# A minibinder interface on a Bacillota helix-turn-helix domain protein

The binder covers a surface of helices and adjoining loops, with both nonpolar and charged side chains, on a helix-turn-helix domain protein from Bacillota. The starting design has 81 residues and meets this surface mainly through helices 3 and 4. All structures and binding outcomes here are computed predictions, with no measurements behind them.

Target sequence: MNSIKSFREKLGLTQQELADALSIERSTVTKWETGMAMPRASKLPDIAEILHCQINDLYVTIEEAKDKAGA

Starting design: SSAIIDRLREVGREDPIAAAKFFSENRDEYAKLFSPDQMRILDQAAGDVLGGGPSPEDTIKAARVFLQVFEKFAREVEAAQ

Co-folded model of the target and the binder:
Amino acid sequence: MNSIKSFREKLGLTQQELADALSIERSTVTKWETGMAMPRASKLPDIAEILHCQINDLYVTIEEAKDKAGA
Amino acid sequence: SSAIIDRLREVGREDPIAAAKFFSENRDEYAKLFSPDQMRILDQAAGDVLGGGPSPEDTIKAARVFLQVFEKFAREVEAAQ
Repeated sequence: MNSIKSFREKLGLTQQELADALSIERSTVTKWETGMAMPRASKLPDIAEILHCQINDLYVTIEEAKDKAGA
Repeated sequence: SSAIIDRLREVGREDPIAAAKFFSENRDEYAKLFSPDQMRILDQAAGDVLGGGPSPEDTIKAARVFLQVFEKFAREVEAAQ
């Protein structure tokens, strides 16, 4: 599960609502969440603000993702 | 701390964009310190800086993000030593 999807769902936001807040297409959010695209680094501060998380929460290594899943 | 980590911190204090360039120019040295996953993330962030954003403002934002992520992984490496 992509970290963006996890934080978005915890806030009860749809992909369209996140896209609207960022002034981007919903399809871009979908690509981020499925791993087909990475957000540009310049977008991460805005994404983190909307999702109420830290930039470093969005940069999760496979090891960090495995630890969270195993919790 | 590793000298090459400290060198990048010094470069980044003066010019965050130059720090991303320094990382890319010395990638093989950092690959000895950082895990493959950490390197993948750092490479992507540095690439966003060097590939240029739509604007100079976007490029500096990307460079500041690169420095933040670099510092996270650098501290993890230093804590493991």

Each design is made from the best one so far, called the baseline, and compared with it. Target residues are labelled as such, and all others belong to the binder.

## Helices 3 and 4 and the loop between them

The first design combines Ile41Met, Gly52Asp and Ala62Tyr; predicted binding is greatly diminished. Originally, Ile41 in helix 3 rests against target Tyr59 and Thr61, the loop backbone at Gly52 hydrogen-bonds to target Arg40, and Ala62 in helix 4 grazes target Ala41 and Ser42. The variant cannot be placed reliably. Tyrosine may be too bulky at position 62, but its effect is not isolated.

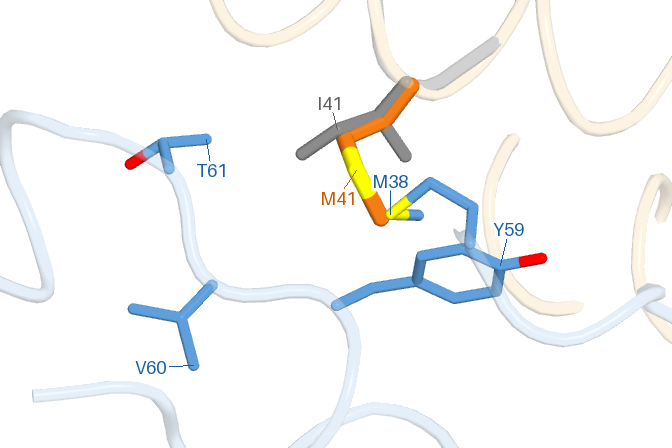
Ile41Met overlaid on the earlier pose near target Tyr59 and Thr61, with the old side chain gray, the new one orange and target residues blue. Here and below, any dashes link polar atoms that lie close in one sampled model; the text goes by what most predictions agree on, which may be fewer bonds.

Set against the baseline, the Gly51Asp variant shows superior predicted binding. Gly51 in helix 3 has no stable target contact, whereas the aspartate just reaches target Arg40. Charge attraction may outweigh the loss of the Gly52 backbone hydrogen bond to that arginine. This design becomes the baseline.

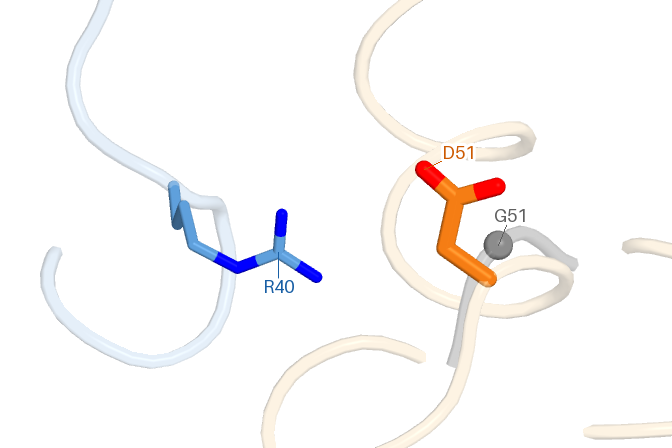
Gly51Asp beside target Arg40.

The Lys61Asn variant is expected to lose much of its affinity. Lys61 in helix 4 lies against target Ser42, and with asparagine no dependable complex emerges. The shorter, neutral side chain may fail to reach the serine, although this contact hardly explains so large a loss.

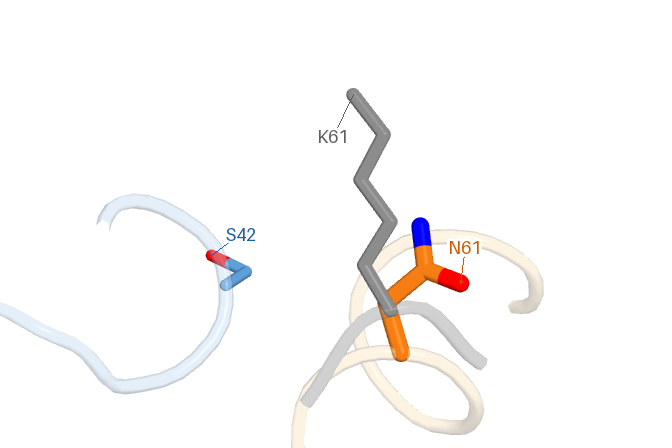
Lys61Asn beside target Ser42.

Judged against the baseline, the modelled hold of the Asp51Glu, Val65Asp and Glu76Tyr variant is far looser. In the baseline, Asp51 skims target Arg40, Glu76 in helix 4 sits near the like-charged target Glu64, and Val65 nestles among target Ala41, Leu44, Pro45, Ile55 and Tyr59. The variant's placement is uncertain. Burying a charge in that nonpolar patch is the likeliest cause, though the other replacements may contribute.

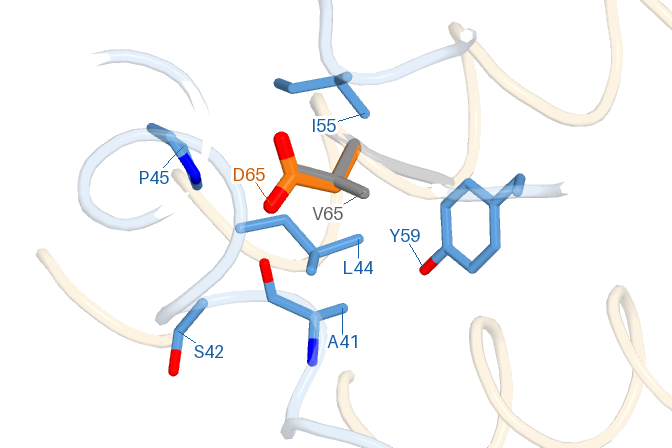
Val65Asp overlaid on the earlier pose among target Ala41, Leu44, Pro45, Ile55 and Tyr59.

The Ile41Ser form is predicted to grip the target about as tightly as the baseline. Serine keeps the contact with target Tyr59 but not target Thr61, and Ala62 and Val65 lose some packing. Asp58 in helix 4 may compensate, gaining a salt bridge to target Arg40 and a hydrogen bond to target Ser42. The baseline retains Ile41.

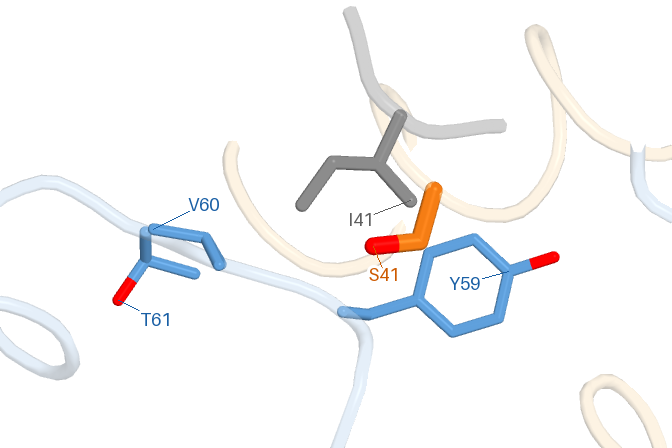
Ile41Ser with target Tyr59, Val60 and Thr61.

The next design carries Gln44Ile, Val69Ile and Lys72Ile; computed binding is diminished. Position 44 in helix 3 exchanges packing against target Met38 for a faint contact with target Tyr59, which position 69 in helix 4 still touches. Ile72 stays against target Asn56 but cannot form lysine's salt bridge to target Glu64. Asp37 also leaves target Thr61 and Ile62, so several losses could be responsible.

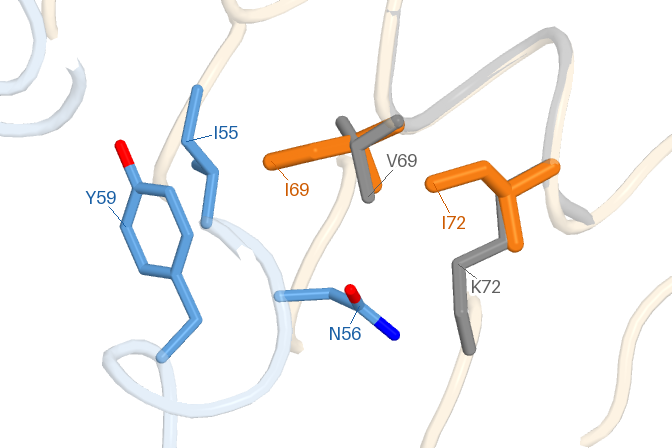
Lys72Ile and Val69Ile near target Ile55, Asn56 and Tyr59, with the old binder overlaid on the new pose.

## Around target Arg40 and Ala41

When the Gln38Thr, Gln44Val and Asp48Tyr variant is compared with the baseline, its predicted binding is far inferior. These helix 3 replacements yield no trustworthy complex. Beforehand, Gln38 brushes target Thr61 and Gln44 meets target Met38, while Asp48 forms a salt bridge to target Arg40 and a hydrogen bond to the backbone of target Ala41. Losing that carboxylate plausibly contributes.

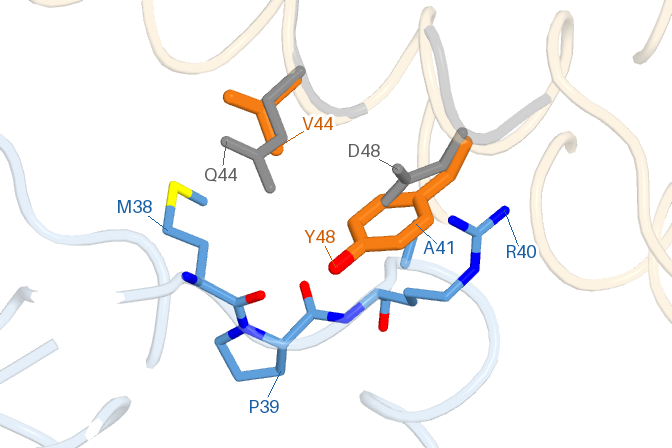
Asp48Tyr and Gln44Val overlaid on the earlier pose near target Met38, Arg40 and Ala41.

The Asp48Glu variant is predicted to lose affinity. Its position on the target is unresolved, even though the charge is conserved. The extra methylene may prevent the carboxylate from engaging both target Arg40 and the backbone of target Ala41, suggesting that length matters here.

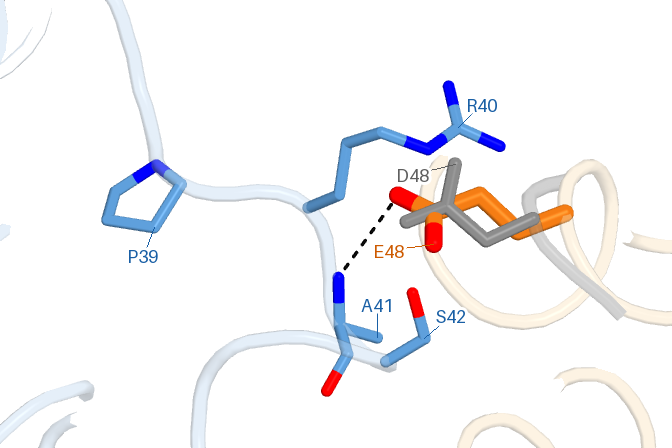
Asp48Glu with target Pro39, Arg40, Ala41 and Ser42.

With Arg40Glu, Gly53Ile and Glu76Asp, the binder's computed hold is neither appreciably firmer nor looser. Binder position 40 in helix 3 has no lasting contact in either form, Ile53 in the loop newly grazes target Arg40, and Asp76 no longer lies close to target Glu64. Reduced repulsion may offset the accompanying loss of the Asp37 contacts. None of these replacements is kept.

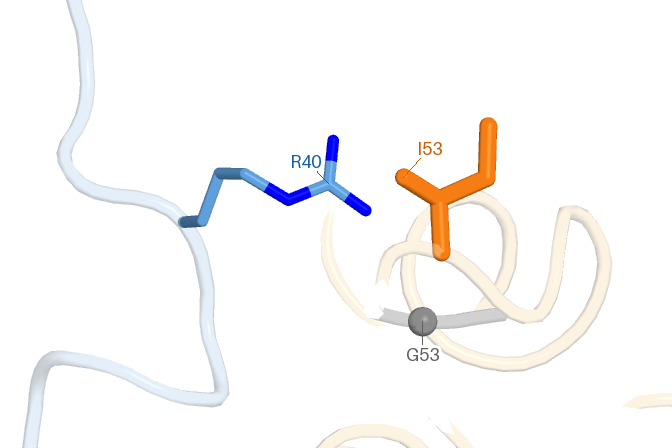
Gly53Ile beside target Arg40.

The Ala62Asn form is modelled to grip far less tightly. The alanine methyl group fits against target Ala41 and Ser42, whereas the variant finds no convincing arrangement. Together with the earlier design containing Ala62Tyr, this suggests little room for a larger side chain.

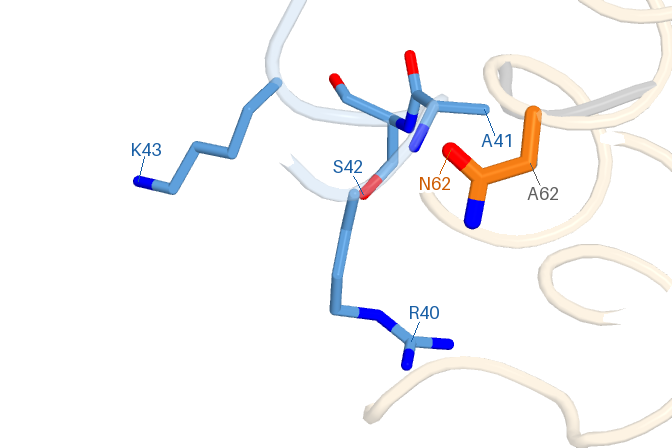
Ala62Asn overlaid on the earlier pose near target Ala41 and Ser42.

## The target surface from Ile55 to Glu64

Gln68Leu, Lys72Met and Phe73Val are introduced together in helix 4; predicted binding is diminished. Leu68 touches target Ile55 more lightly than glutamine does, Met72 keeps target Asn56 but loses the salt bridge to target Glu64, and the smaller Val73 no longer reaches target Thr61. Asp37 and Asp48 also lose interactions, which gains at Gly52 and Asp58 apparently do not offset.

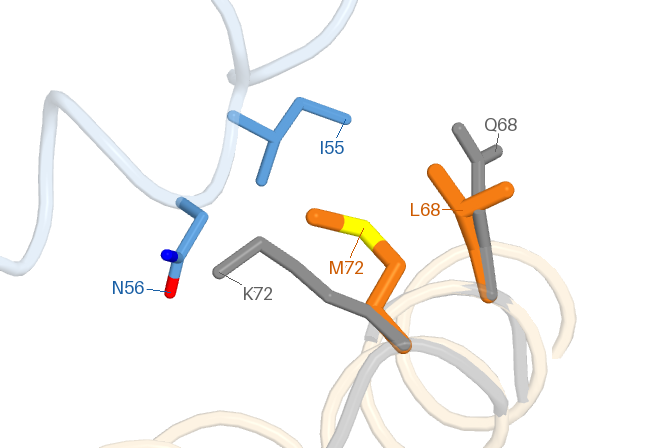
Lys72Met and Gln68Leu near target Ile55 and Asn56, with the old binder overlaid on the new pose.

Set beside the baseline, the Asp37Val variant has inferior computed binding. Asp37 in helix 3 contacts target Thr61 and Ile62 and hydrogen-bonds to the latter's backbone. The valine side chain cannot make that bond and has no persistent contact. Because an earlier design sheds the Asp37 contacts without net cost, the further loss of the Lys72 salt bridge and some Ala62 and Val65 packing may also matter.

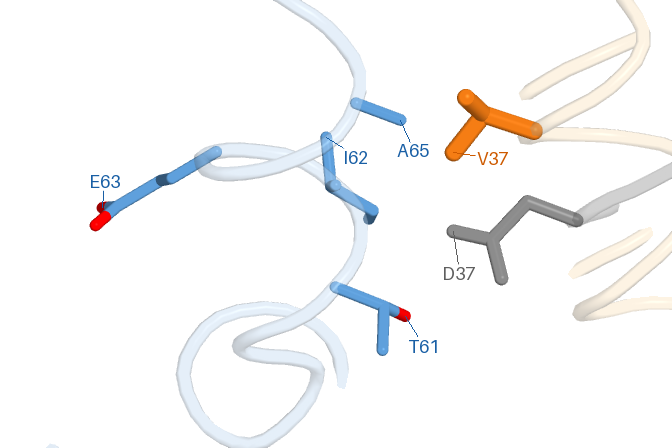
Asp37Val with target Thr61 and Ile62.

The Ala19Ser, Arg64Glu and Gln68Ala variant is expected to suffer a large loss of affinity. Ala19 in helix 2 and Arg64 in helix 4 lack stable target contacts, while Gln68 leans on target Ile55. The variant has no reliable placement. Lost packing or the charge reversal could contribute, but the contacts leave the cause open.

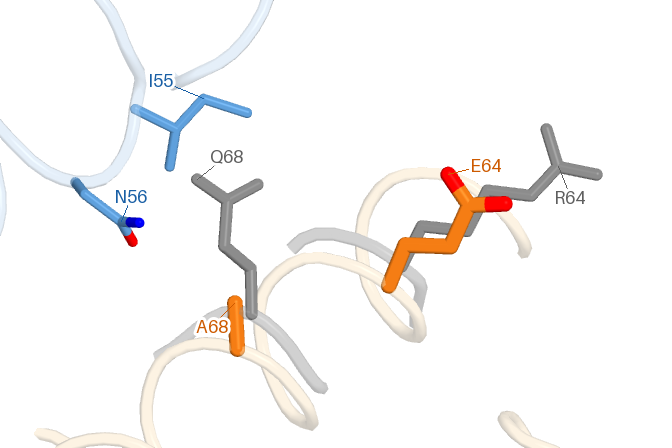
Gln68Ala and Arg64Glu with target Ile55 and Asn56.

Relative to the baseline, the predicted hold of the Lys21Arg, Ala45Val and Arg64Gln variant is far firmer. Ala45 in helix 3 only skims target Ala41 and Tyr59, whereas the larger valine packs against the tyrosine. Position 21 in helix 2 and position 64 make no stable target contact before or after. Better nonpolar packing is a reasonable explanation, although no design tests Ala45Val alone. All three replacements enter the baseline.

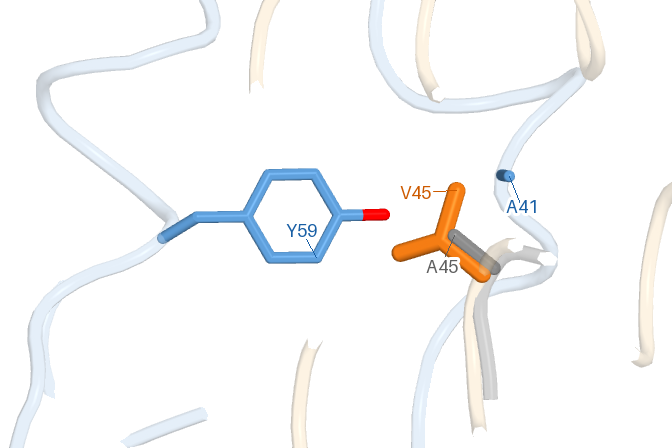
Ala45Val with target Ala41 and Tyr59.

## Around target Met38 and Tyr59

The Gln44Met form is predicted to grip far less tightly. Methionine keeps glutamine's contact with target Met38 and adds target Tyr59, and Gln68 gains packing against target Ile55. However, Val65 parts from that tyrosine and Asp37 loses its contacts. The local gain may come at the price of shifting the wider interface.

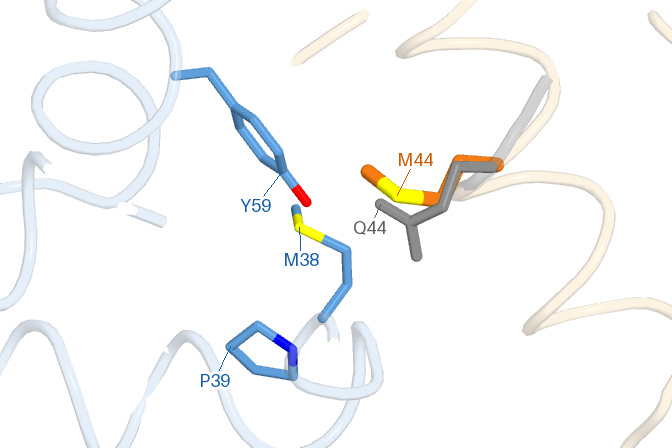
Gln44Met with target Met38, Pro39 and Tyr59.

Another design combines Asp37Phe, Gln44Ile and Lys72Gln; modelled binding is greatly diminished. Phe37 meets target Tyr59 instead of target Thr61 and Ile62, while Ile44 still contacts target Met38. Gln72 scarcely reaches target Asn56, giving up lysine's salt bridge to target Glu64 and hydrogen bonds to the backbones of target Asn56 and Tyr59. These polar losses probably contribute, alongside altered packing at Val45, Asp58 and Ala62.

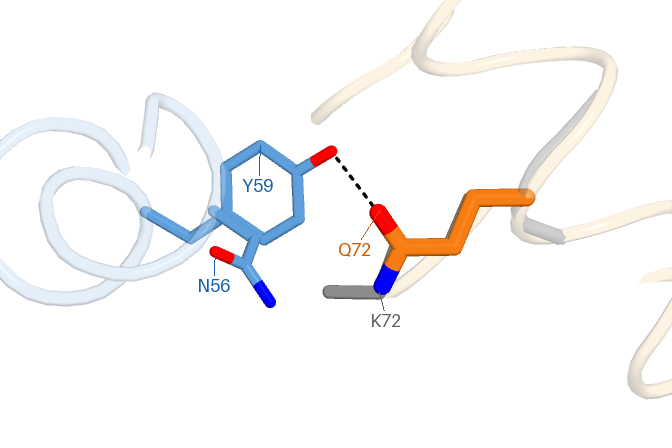
Lys72Gln near target Asn56 and Tyr59, with the old binder overlaid on the new pose.

Compared with the baseline, the Asp48Trp, Gly52Gln and Val69Tyr variant shows far inferior predicted binding. Larger side chains replace Asp48 at target Arg40 and Ala41, Gly52 beside the same arginine, and Val69 against target Tyr59. No credible complex results, possibly because of both crowding and the missing carboxylate.

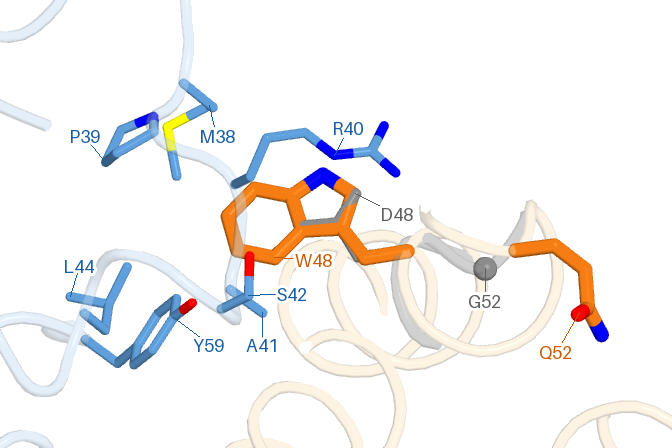
Asp48Trp and Gly52Gln overlaid on the earlier pose near target Met38, Arg40 and Ala41.

The Val65Phe variant is expected to lose much of its affinity. Valine fits among target Ala41, Pro45, Ile55 and Tyr59, whereas the variant cannot be positioned with confidence. The aromatic ring is probably too large for this site, despite being nonpolar.

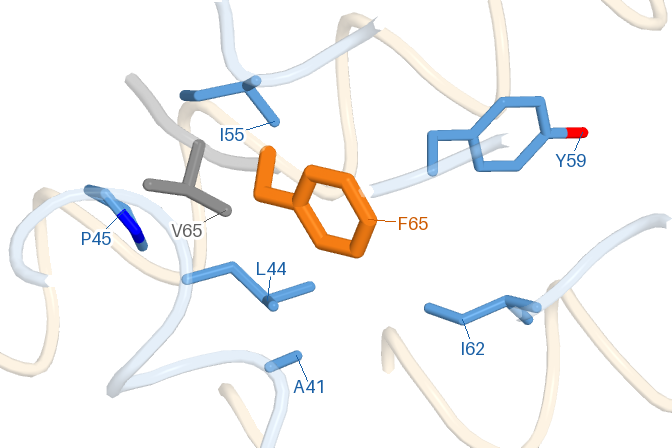
Val65Phe among target Ala41, Pro45, Ile55 and Tyr59.

## The whole interface

The best design carries Lys21Arg, Ala45Val, Gly51Asp and Arg64Gln. Its interface is confidently modelled, and its predicted binding is far better than that of the starting design.

Final design: SSAIIDRLREVGREDPIAAARFFSENRDEYAKLFSPDQMRILDQVAGDVLDGGPSPEDTIKAAQVFLQVFEKFAREVEAAQ

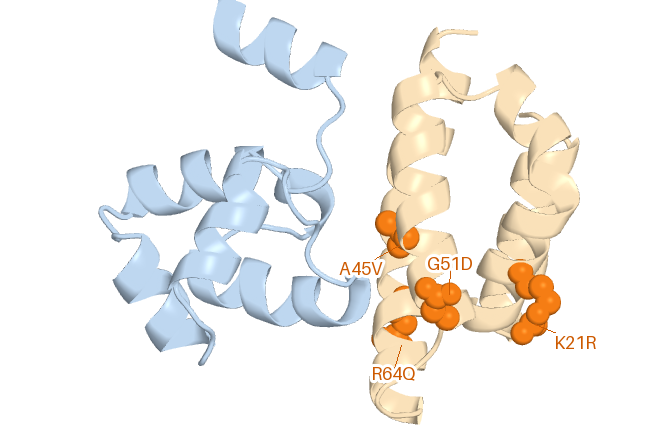
The final complex, with the target pale blue, the binder pale orange and side chains that differ from the start as orange spheres.

The predictions favor compact nonpolar side chains over target Ala41, Pro45, Ile55 and Tyr59: alanine at position 62, valine at 65 and probably valine at 45. Near target Arg40 they favor aspartate at 48 and 51. They also favor keeping Lys61 against target Ser42, Gln44 against target Met38, Asp37 at the backbone of target Ile62 and, on evidence from combined replacements only, Lys72 opposite target Glu64. Position 41 accepts either isoleucine or serine.

The changes to avoid are added bulk at 62 or 65, a longer side chain at 48 and, probably, a buried charge at 65. Every design that places a nonpolar side chain at 37, 44 or 72 is also predicted to bind more weakly.